The target is a bifunctional DNA primase/polymerase-like protein from Actinomycetes.

Target sequence: MEGTPCERKASTMTLDQQVRPDQHTGPDPADAYYGGVFGWSVRRQGARLFLALENGLCAVTLPKLTSGPVRHHLSALGCEGPSLILPTQHGPRLAILAETDGELLLRGSLPADVTVLDSGALLPLPTGQQAPGLGPEWLTAPDPRHRWLPSVSAVLAGVRQRP

Starting minibinder: QEVLYYAEIAKNYWAALFKDDFDGEILYFFVLFRYENPGGEETTTILEFFNDEDEKAFYARAQEVIERVRAAN

Computed backbone of the complex, before any changes:
Amino acid sequence: MEGTPCERKASTMTLDQQVRPDQHTGPDPADAYYGGVFGWSVRRQGARLFLALENGLCAVTLPKLTSGPVRHHLSALGCEGPSLILPTQHGPRLAILAETDGELLLRGSLPADVTVLDSGALLPLPTGQQAPGLGPEWLTAPDPRHRWLPSVSAVLAGVRQRP
Amino acid sequence: QEVLYYAEIAKNYWAALFKDDFDGEILYFFVLFRYENPGGEETTTILEFFNDEDEKAFYARAQEVIERVRAAN
Repeated sequence: MEGTPCERKASTMTLDQQVRPDQHTGPDPADAYYGGVFGWSVRRQGARLFLALENGLCAVTLPKLTSGPVRHHLSALGCEGPSLILPTQHGPRLAILAETDGELLLRGSLPADVTVLDSGALLPLPTGQQAPGLGPEWLTAPDPRHRWLPSVSAVLAGVRQRP
Repeated sequence: QEVLYYAEIAKNYWAALFKDDFDGEILYFFVLFRYENPGGEETTTILEFFNDEDEKAFYARAQEVIERVRAAN
């Protein structure tokens, strides 16, 4: 927290500008952050915020326990981007954000534990309103300075290289 | 990230100011958006966005946008 938010001349922005998400009757600032900073299509259903996977944005999901080699592959290529940990009744899954490149043929023989989400599918987003472990959490958070994503093809190459 | 400012600055017009620190690289973000919640269905439309590394320039520009929106509404 900046210790002197009033360095601006005659600014109306003061300490009451720090809005806790659970105390407002208007929108959660997470909507503006994801939608504004990253340009993502977001949808809110009550306290739940979702990323709509459209306009070329998709996600490759797989069990978190087997995702290490995929992330290592992407990191070695210098194209690791954001990834979400999603709690499910069958254990945590990792959703790796990616850009579609029209490689539908590469999807045709995916392992049974791997799914590609696109076509407007909704991916829950962390908002800071949920206890750790009870909602989505970033494993690799999006970086507003480096907003590019791996291609779906690059992620799937890593998936196919799992031991 | 840190929320520096978040308020409805005019009817259905909101301003959100963020500070992100990535390994000591600090960047400030401003988002102006329109927010509506008719019948419990929320919609958010991003109207203006900018960022800056310079805190003073950032707040000065943010204040100018806020004042412009308030004057127009």

Every structure and binding effect described here is a computational prediction, not a measurement.

The first candidate puts serine in place of the binder's Val3 and tyrosine in place of its Phe29. Calculations indicate that the pair disfavors complex formation. Both changes add a hydroxyl, on the first and third strands respectively, but neither design can be placed reliably on the target, so contacts offer no explanation. The starting design remains the baseline.

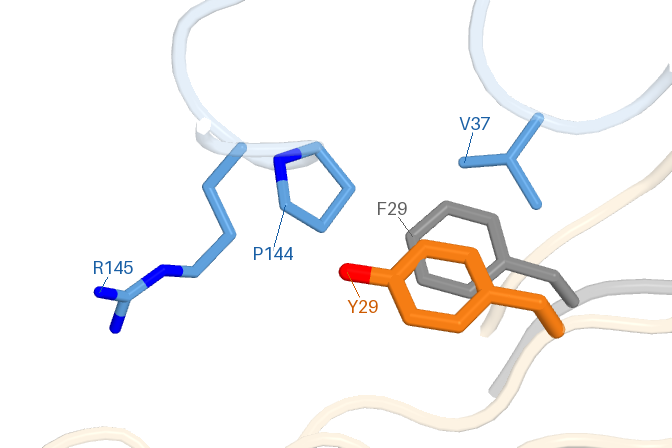
Tyrosine in place of Phe29, with the old side chain gray, the new one orange, and target residues Val37, Pro144 and Arg145 blue. Here and below, any dashes link polar atoms that lie close in one sampled model; the text goes by what most predictions agree on, which may be fewer bonds.

Next to the baseline, a candidate with tryptophan in place of Glu42 on the fourth strand and tyrosine in place of Arg70 on the helix is predicted to bind about equally well. Trading these charges for aromatic rings still yields no dependable binding arrangement, and neither change is kept.

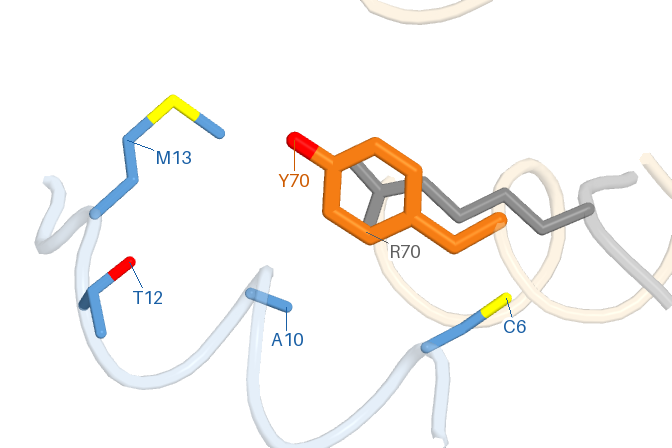
Tyrosine in place of Arg70, with target residues Cys6, Ala10, Thr12 and Met13.

If you put valine in place of Phe49 on the binder's fourth strand, predicted binding goes up sharply. The binder now takes a well-defined position, with Val49 against Gly36 in a target helix. Glycine has no side chain, so a compact neighbor can approach the backbone closely, whereas the larger ring may have held the surfaces apart. This becomes the baseline.

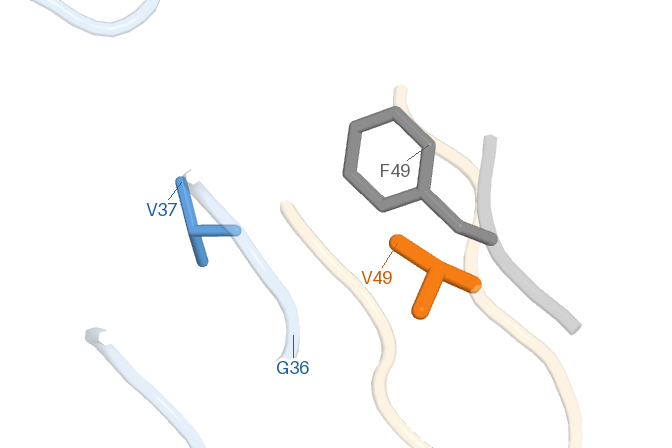
Valine in place of Phe49, with target residues Gly36 and Val37.

With isoleucine in place of Phe18 on the second strand, the modelled complex shows severely impaired binding. The phenylalanine ring spans the target's Ala32, Tyr33 and Val37, while isoleucine reaches only Tyr33. The binder's Asp20 also stops resting against that tyrosine. Being hydrophobic is apparently not enough without the ring's breadth, and Phe18 stays.

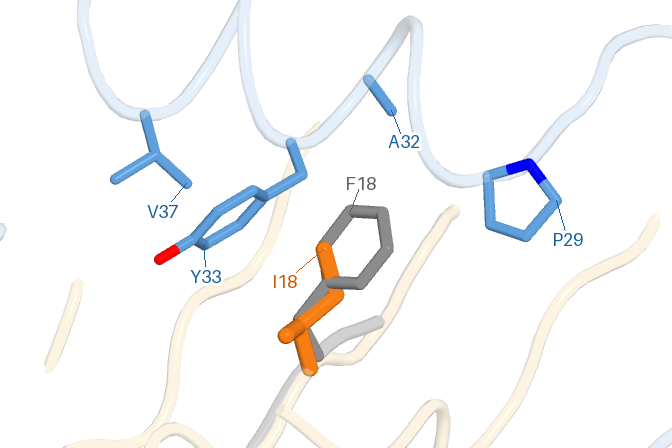
Isoleucine in place of Phe18, with target residues Pro29, Ala32, Tyr33 and Val37.

The binding prediction for serine in place of Ala16, together with leucine in place of Ile46, is a large loss. In the baseline, Ala16 on the second strand grazes the target's Ala32, and Ile46 on the fourth covers the target's Gly35 and Gly36. The candidate has no reliable placement and is dropped. Either added polarity or altered branching could upset the fit against this helix.

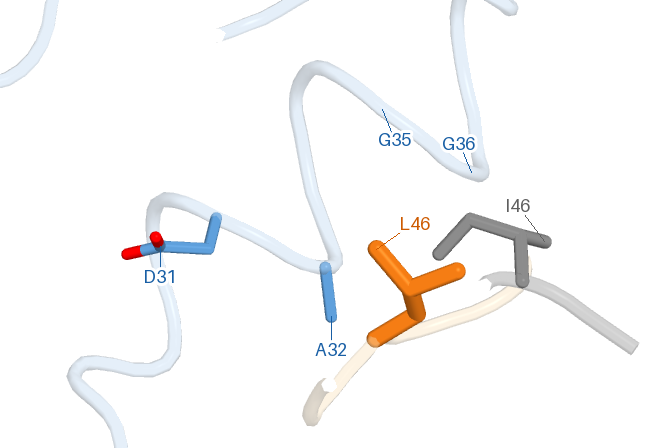
Leucine in place of Ile46, overlaid on the earlier design's pose, with target residues Asp31, Ala32, Gly35 and Gly36.

Calculations indicate that tyrosines in place of both Trp14 and Phe22, on the second strand, are roughly neutral toward complex formation. Tyr14 keeps the target's Pro27 but loses Gly26, and Tyr22 trades the target's Asp143 for Arg145.

As the binder shifts, that arginine gains a salt bridge from binder Asp20 and a backbone hydrogen bond from binder Glu25. However, Asp20 leaves the target's Tyr33 and nears the like-charged Asp143, while binder Tyr6 loses its packing against Pro27. Gains and losses seem to cancel, and the baseline stands.

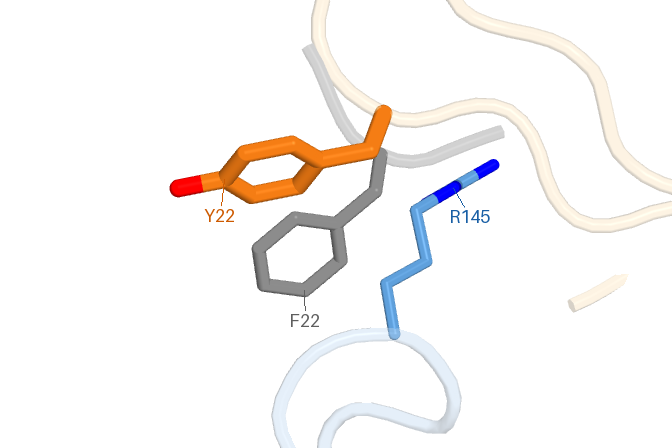
Tyrosine in place of Phe22, with target Arg145 and the old binder overlaid on the new pose.

Compared with the baseline, a candidate with glycine in place of Gln1 and asparagine in place of Val49 is expected to bind worse. Position 1 now only skims the target's Tyr33, and position 49 only skims its Gly36. Removing a side chain and making a hydrophobic one polar could each loosen the packing. Neither change is kept.

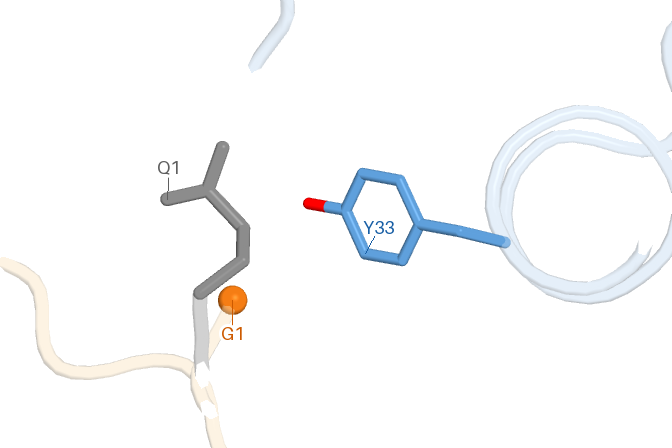
Glycine in place of Gln1, with target Tyr33.

If you put aspartate in place of Glu53, in a binder loop, predicted binding stays about level. The shorter acid loses the salt bridge to the target's Arg145. Elsewhere, binder Phe22 picks up target Pro142, and binder Glu42 approaches the like-charged target Asp31. The bridge appears dispensable, as solvent-exposed ones often are, but the baseline keeps its glutamate.

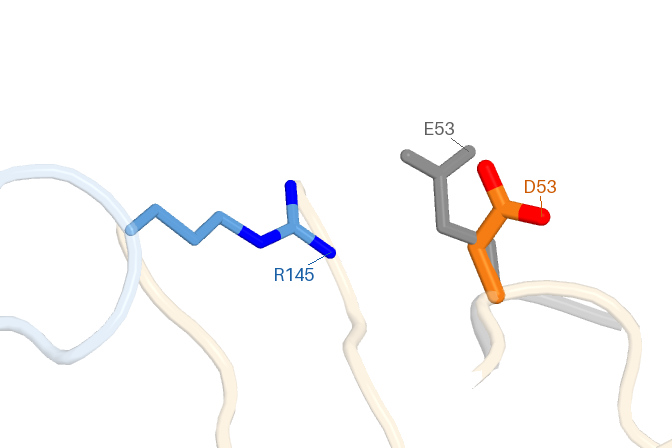
Aspartate in place of Glu53, with target Arg145.

With phenylalanine in place of Tyr5 and tyrosine in place of Trp14, the complex shows weaker computed binding. Position 5, on the first strand, still meets the target's Leu15, while the smaller ring at 14 again keeps target Pro27 and loses Gly26. Tyr14 was tolerated in another pairing, so that lost contact is an incomplete explanation. Both changes are set aside.

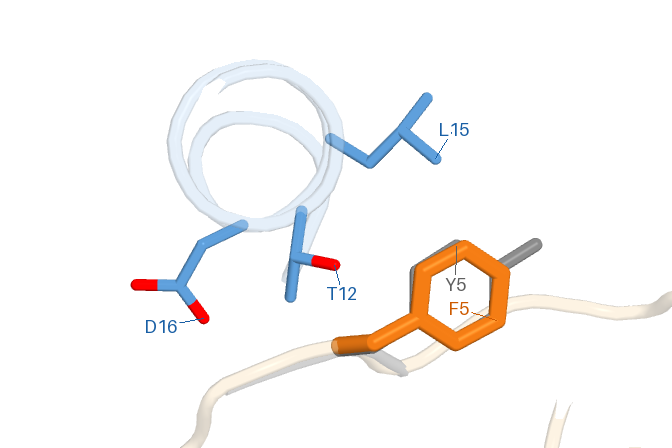
Phenylalanine in place of Tyr5, with target Thr12, Leu15 and Asp16 and the old binder overlaid on the new pose.

For proline in place of Gln1 plus phenylalanine in place of Tyr6, the binding prediction is a gain. Pro1 maintains the contact with the target's Tyr33. On the first strand, Phe6 gives up a hydrogen bond to the backbone of target Pro27 but lies along Pro27, Asp28 and Pro29, adding the middle residue.

The binder shifts, its Tyr5 and Tyr59 leaving the target's Leu15 and Met13 and its Glu42 nearing target Asp31. Better seating on the proline-rich stretch may outweigh these costs, though neither change can be credited alone. Both enter the baseline.

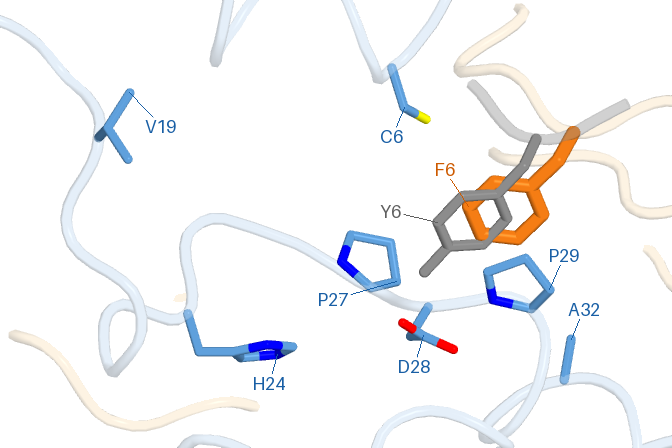
Phenylalanine in place of Tyr6, with target residues including Pro27, Asp28, Pro29 and Ala32.

Calculations suggest that methionine in place of Trp14, with tryptophan in place of Leu27, makes little difference to complex formation. Methionine only brushes the target's Pro27, while the new third-strand tryptophan meets target Arg145 as leucine did. A shift separates binder Glu42 from target Asp31, perhaps offsetting the thinner packing. The baseline is unchanged.

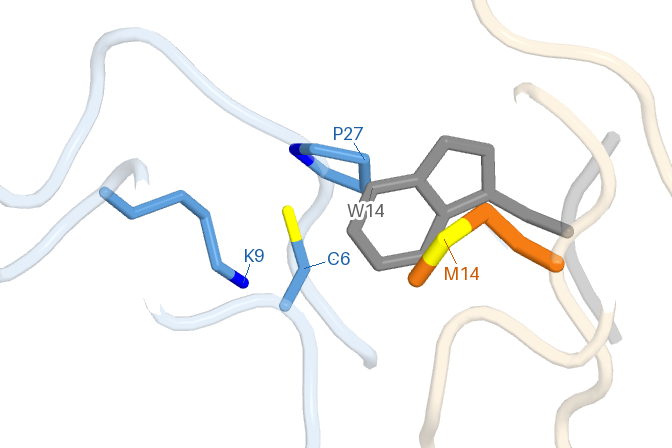
Methionine in place of Trp14, with target residues Cys6, Lys9 and Pro27.

Next to the baseline, the candidate with tyrosine in place of Ile46 is predicted to bind about as well. The ring preserves contact with the target's Gly35 and Gly36 and adds a hydrogen bond to the backbone of Asp31, which binder Glu42 no longer approaches. That bond may only repay the cost of taking the hydroxyl out of water. The candidate is not adopted.

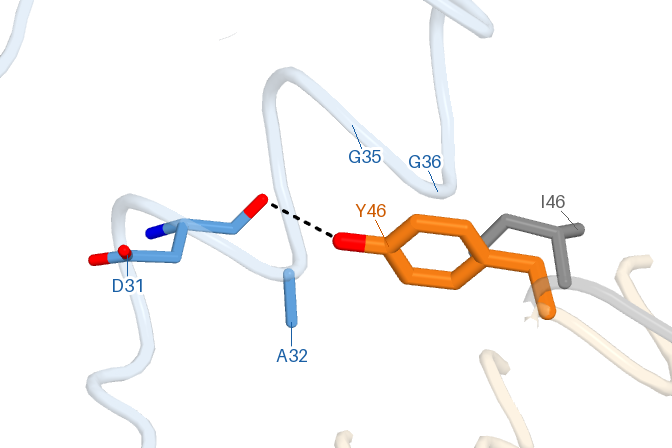
Tyrosine in place of Ile46, with target residues Asp31, Ala32, Gly35 and Gly36.

Put tyrosine in place of Val3 on the first strand, and modelled binding goes down. Either side chain rests against the target's Pro29, but with tyrosine the binder shifts without gaining a new partner. The extra bulk may disturb the wider fit, and valine stays.

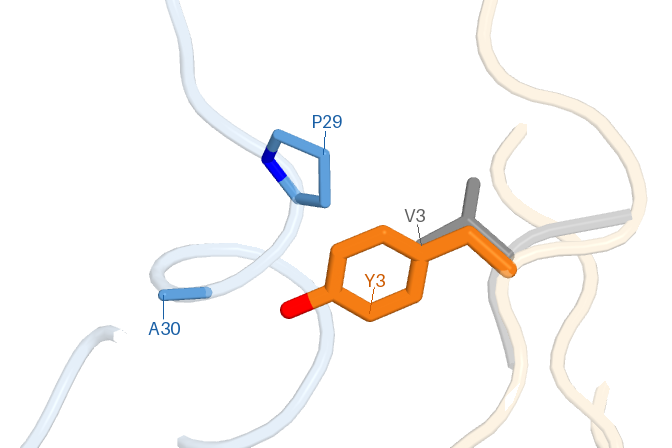
Tyrosine in place of Val3, with target residues Pro29 and Ala30.

With valine in place of Phe22 and tyrosine in place of Phe33, predicted binding is greatly impaired. Valine scarcely reaches the target's Asp143. On the third strand, the binder's new Tyr33 still meets target Pro27 and Ala32, and the shifted binder brings its Glu25 against target Arg145. Lost reach at 22 or a hydroxyl in nonpolar surroundings at 33 could be responsible. Both changes are dropped.

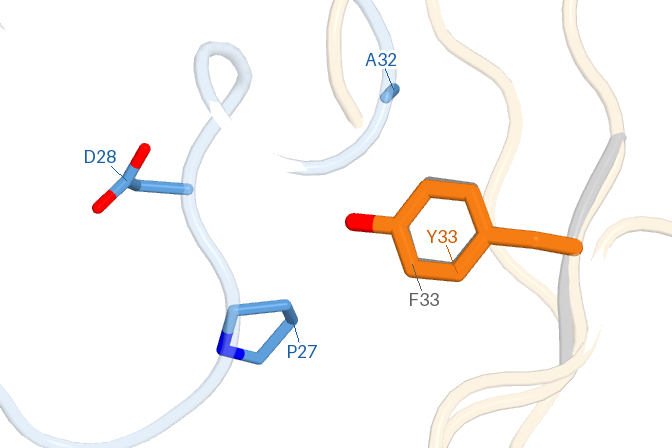
Tyrosine in place of Phe33, with target Pro27, Asp28 and Ala32 and the old binder overlaid on the new pose.

The binding prediction for tryptophan in place of Phe6 and phenylalanine in place of Ile46 is essentially no change. The binder shifts, and both larger side chains keep their previous partners while also reaching the target's Ala32. Touching more of the target does not guarantee a better fit, and the baseline stands.

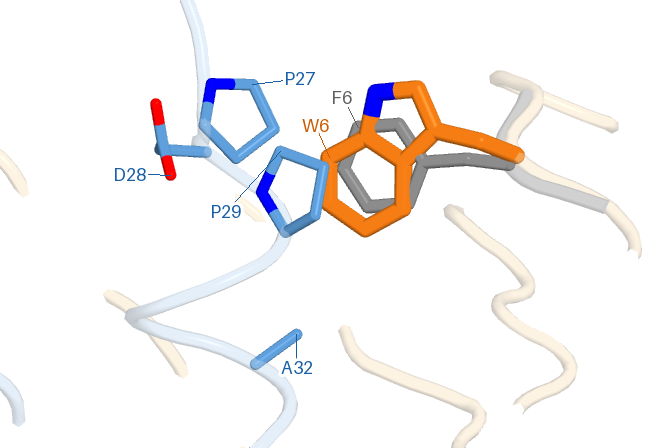
Tryptophan in place of Phe6, with target Pro27, Asp28, Pro29 and Ala32 and the old binder overlaid on the new pose.

Calculations indicate that tyrosine in place of Phe29, combined with tryptophan in place of Glu53, disfavors the complex. Tyr29 retains the target's Val37 and Pro144, but Trp53 finds no lasting partner where glutamate grazed target Arg145. The binder shifts, moving its Glu42 away from target Asp31. The contacts do not single out a cause, and neither change is kept.

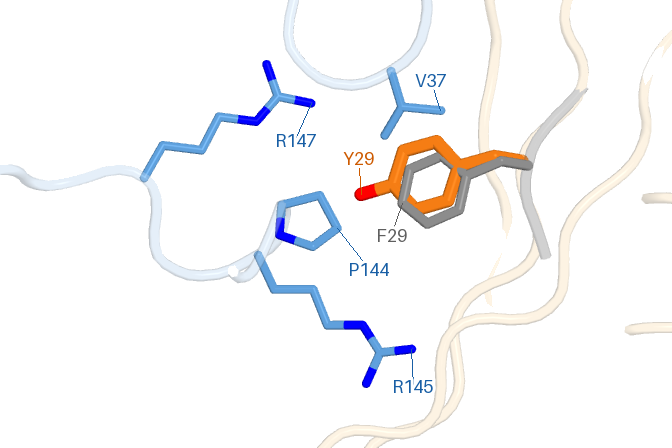
Tyrosine in place of Phe29, with target residues Val37, Pro144, Arg145 and Arg147.

Against the baseline, a candidate with isoleucine in place of Ala16 and tyrosine in place of Phe18 is expected to bind far worse. Ile16 reaches the target's Pro29. Tyr18 hydrogen bonds to the backbone of target Pro29 and Tyr33, but its packing moves off Pro29 and Ala32 toward Val37. Binder Val3 and Phe6 also lose target Pro29 and Asp28, respectively. Added bulk plausibly pushes the sheet out of position, and the candidate is discarded.

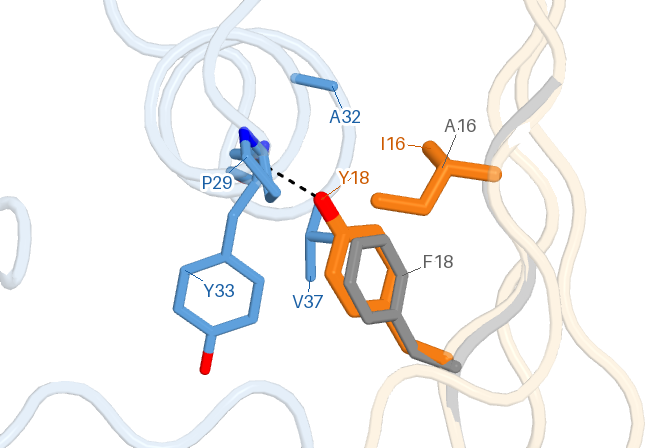
Tyrosine in place of Phe18 and isoleucine in place of Ala16, with target Pro29, Ala32, Tyr33 and Val37 and the old binder overlaid on the new pose.

If you put leucine in place of the binder's Phe33, computed binding holds about steady. Leucine meets the same target residues, Pro27 and Ala32, suggesting that a nonpolar side chain can serve here without being aromatic. The baseline keeps phenylalanine.

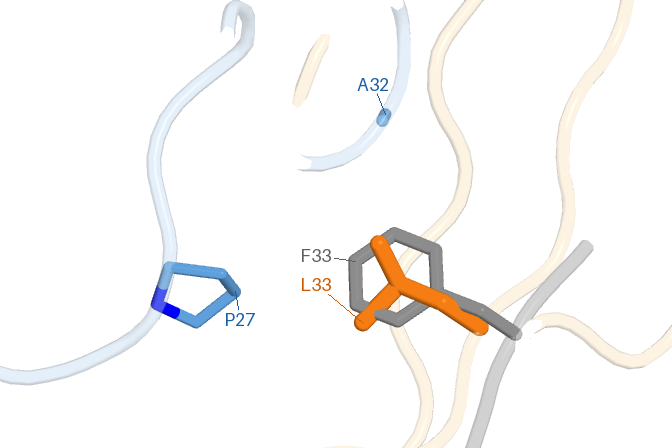
Leucine in place of Phe33, with target residues Pro27 and Ala32.

With serine in place of Phe29 and tyrosine in place of Ile46, the complex shows greatly improved predicted binding. Ser29 keeps the target's Val37 and releases Pro144, which binder Leu27 picks up as the binder shifts. Tyr46 again covers target Gly35 and Gly36 and bonds to the backbone of Asp31, from which binder Glu42 withdraws.

Tyr46 alone was neutral on this baseline, so serine makes the difference, either by itself or in concert with the tyrosine. Removing the ring may let the sheet settle more comfortably. Both changes are kept.

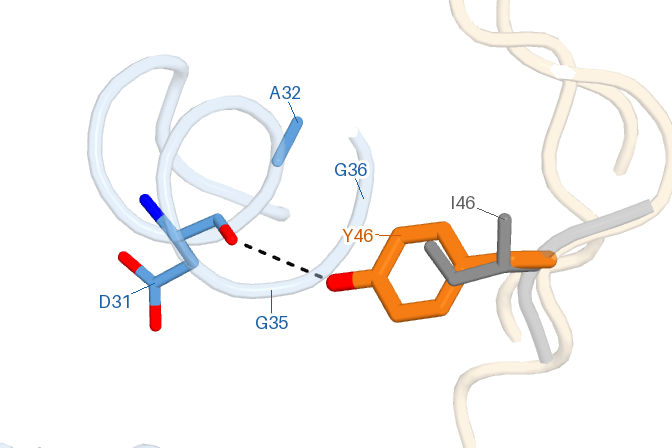
Tyrosine in place of Ile46, with target Asp31, Ala32, Gly35 and Gly36 and the old binder overlaid on the new pose.

That candidate is the best overall. It carries Pro1, Phe6, Ser29, Tyr46 and Val49, has a confidently modelled interface, and is predicted to bind far better than the starting design.

Final minibinder: PEVLYFAEIAKNYWAALFKDDFDGEILYSFVLFRYENPGGEETTTYLEVFNDEDEKAFYARAQEVIERVRAAN

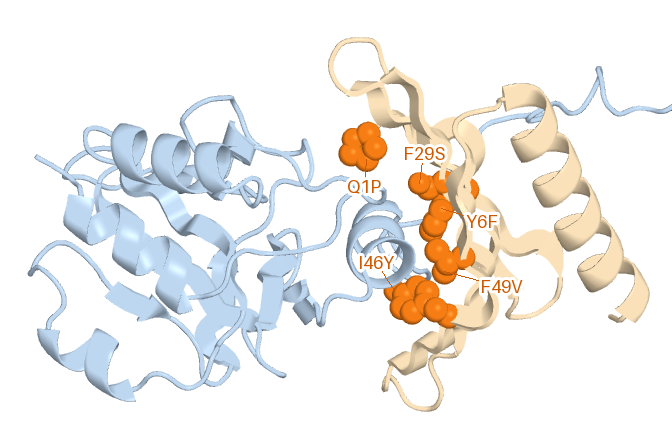
The final complex, with the target pale blue, the binder pale orange, and side chains that differ from the start as orange spheres.

For this target, the predictions favor a largely nonpolar sheet fitted closely to the stretch from Gly26 to Val37. Binder Phe18 is central, spanning the target's Pro29, Ala32, Tyr33 and Val37. Around the target's Pro27 and Pro29, they favor a compact Val3, an aromatic ring at binder position 6 and phenylalanine or leucine at 33, while binder Pro1 and Asp20 meet the target's Tyr33. Facing the helix glycines and Val37, they favor a small hydrophobic Val49 and the pairing of Ser29 with Tyr46.

At the target's Asp143 to Arg145 loop, binder Phe22 and Leu27 supply packing and Glu25 and Glu53 supply salt bridges, though the bridge from 53 appears optional. The predictions argue against phenylalanine at binder position 49, tyrosine at 3 and isoleucine at 18. Enlarging Ala16, shrinking Phe22 or putting tyrosine at 18, 29 or 33 also looks risky, although those warnings come only from paired changes.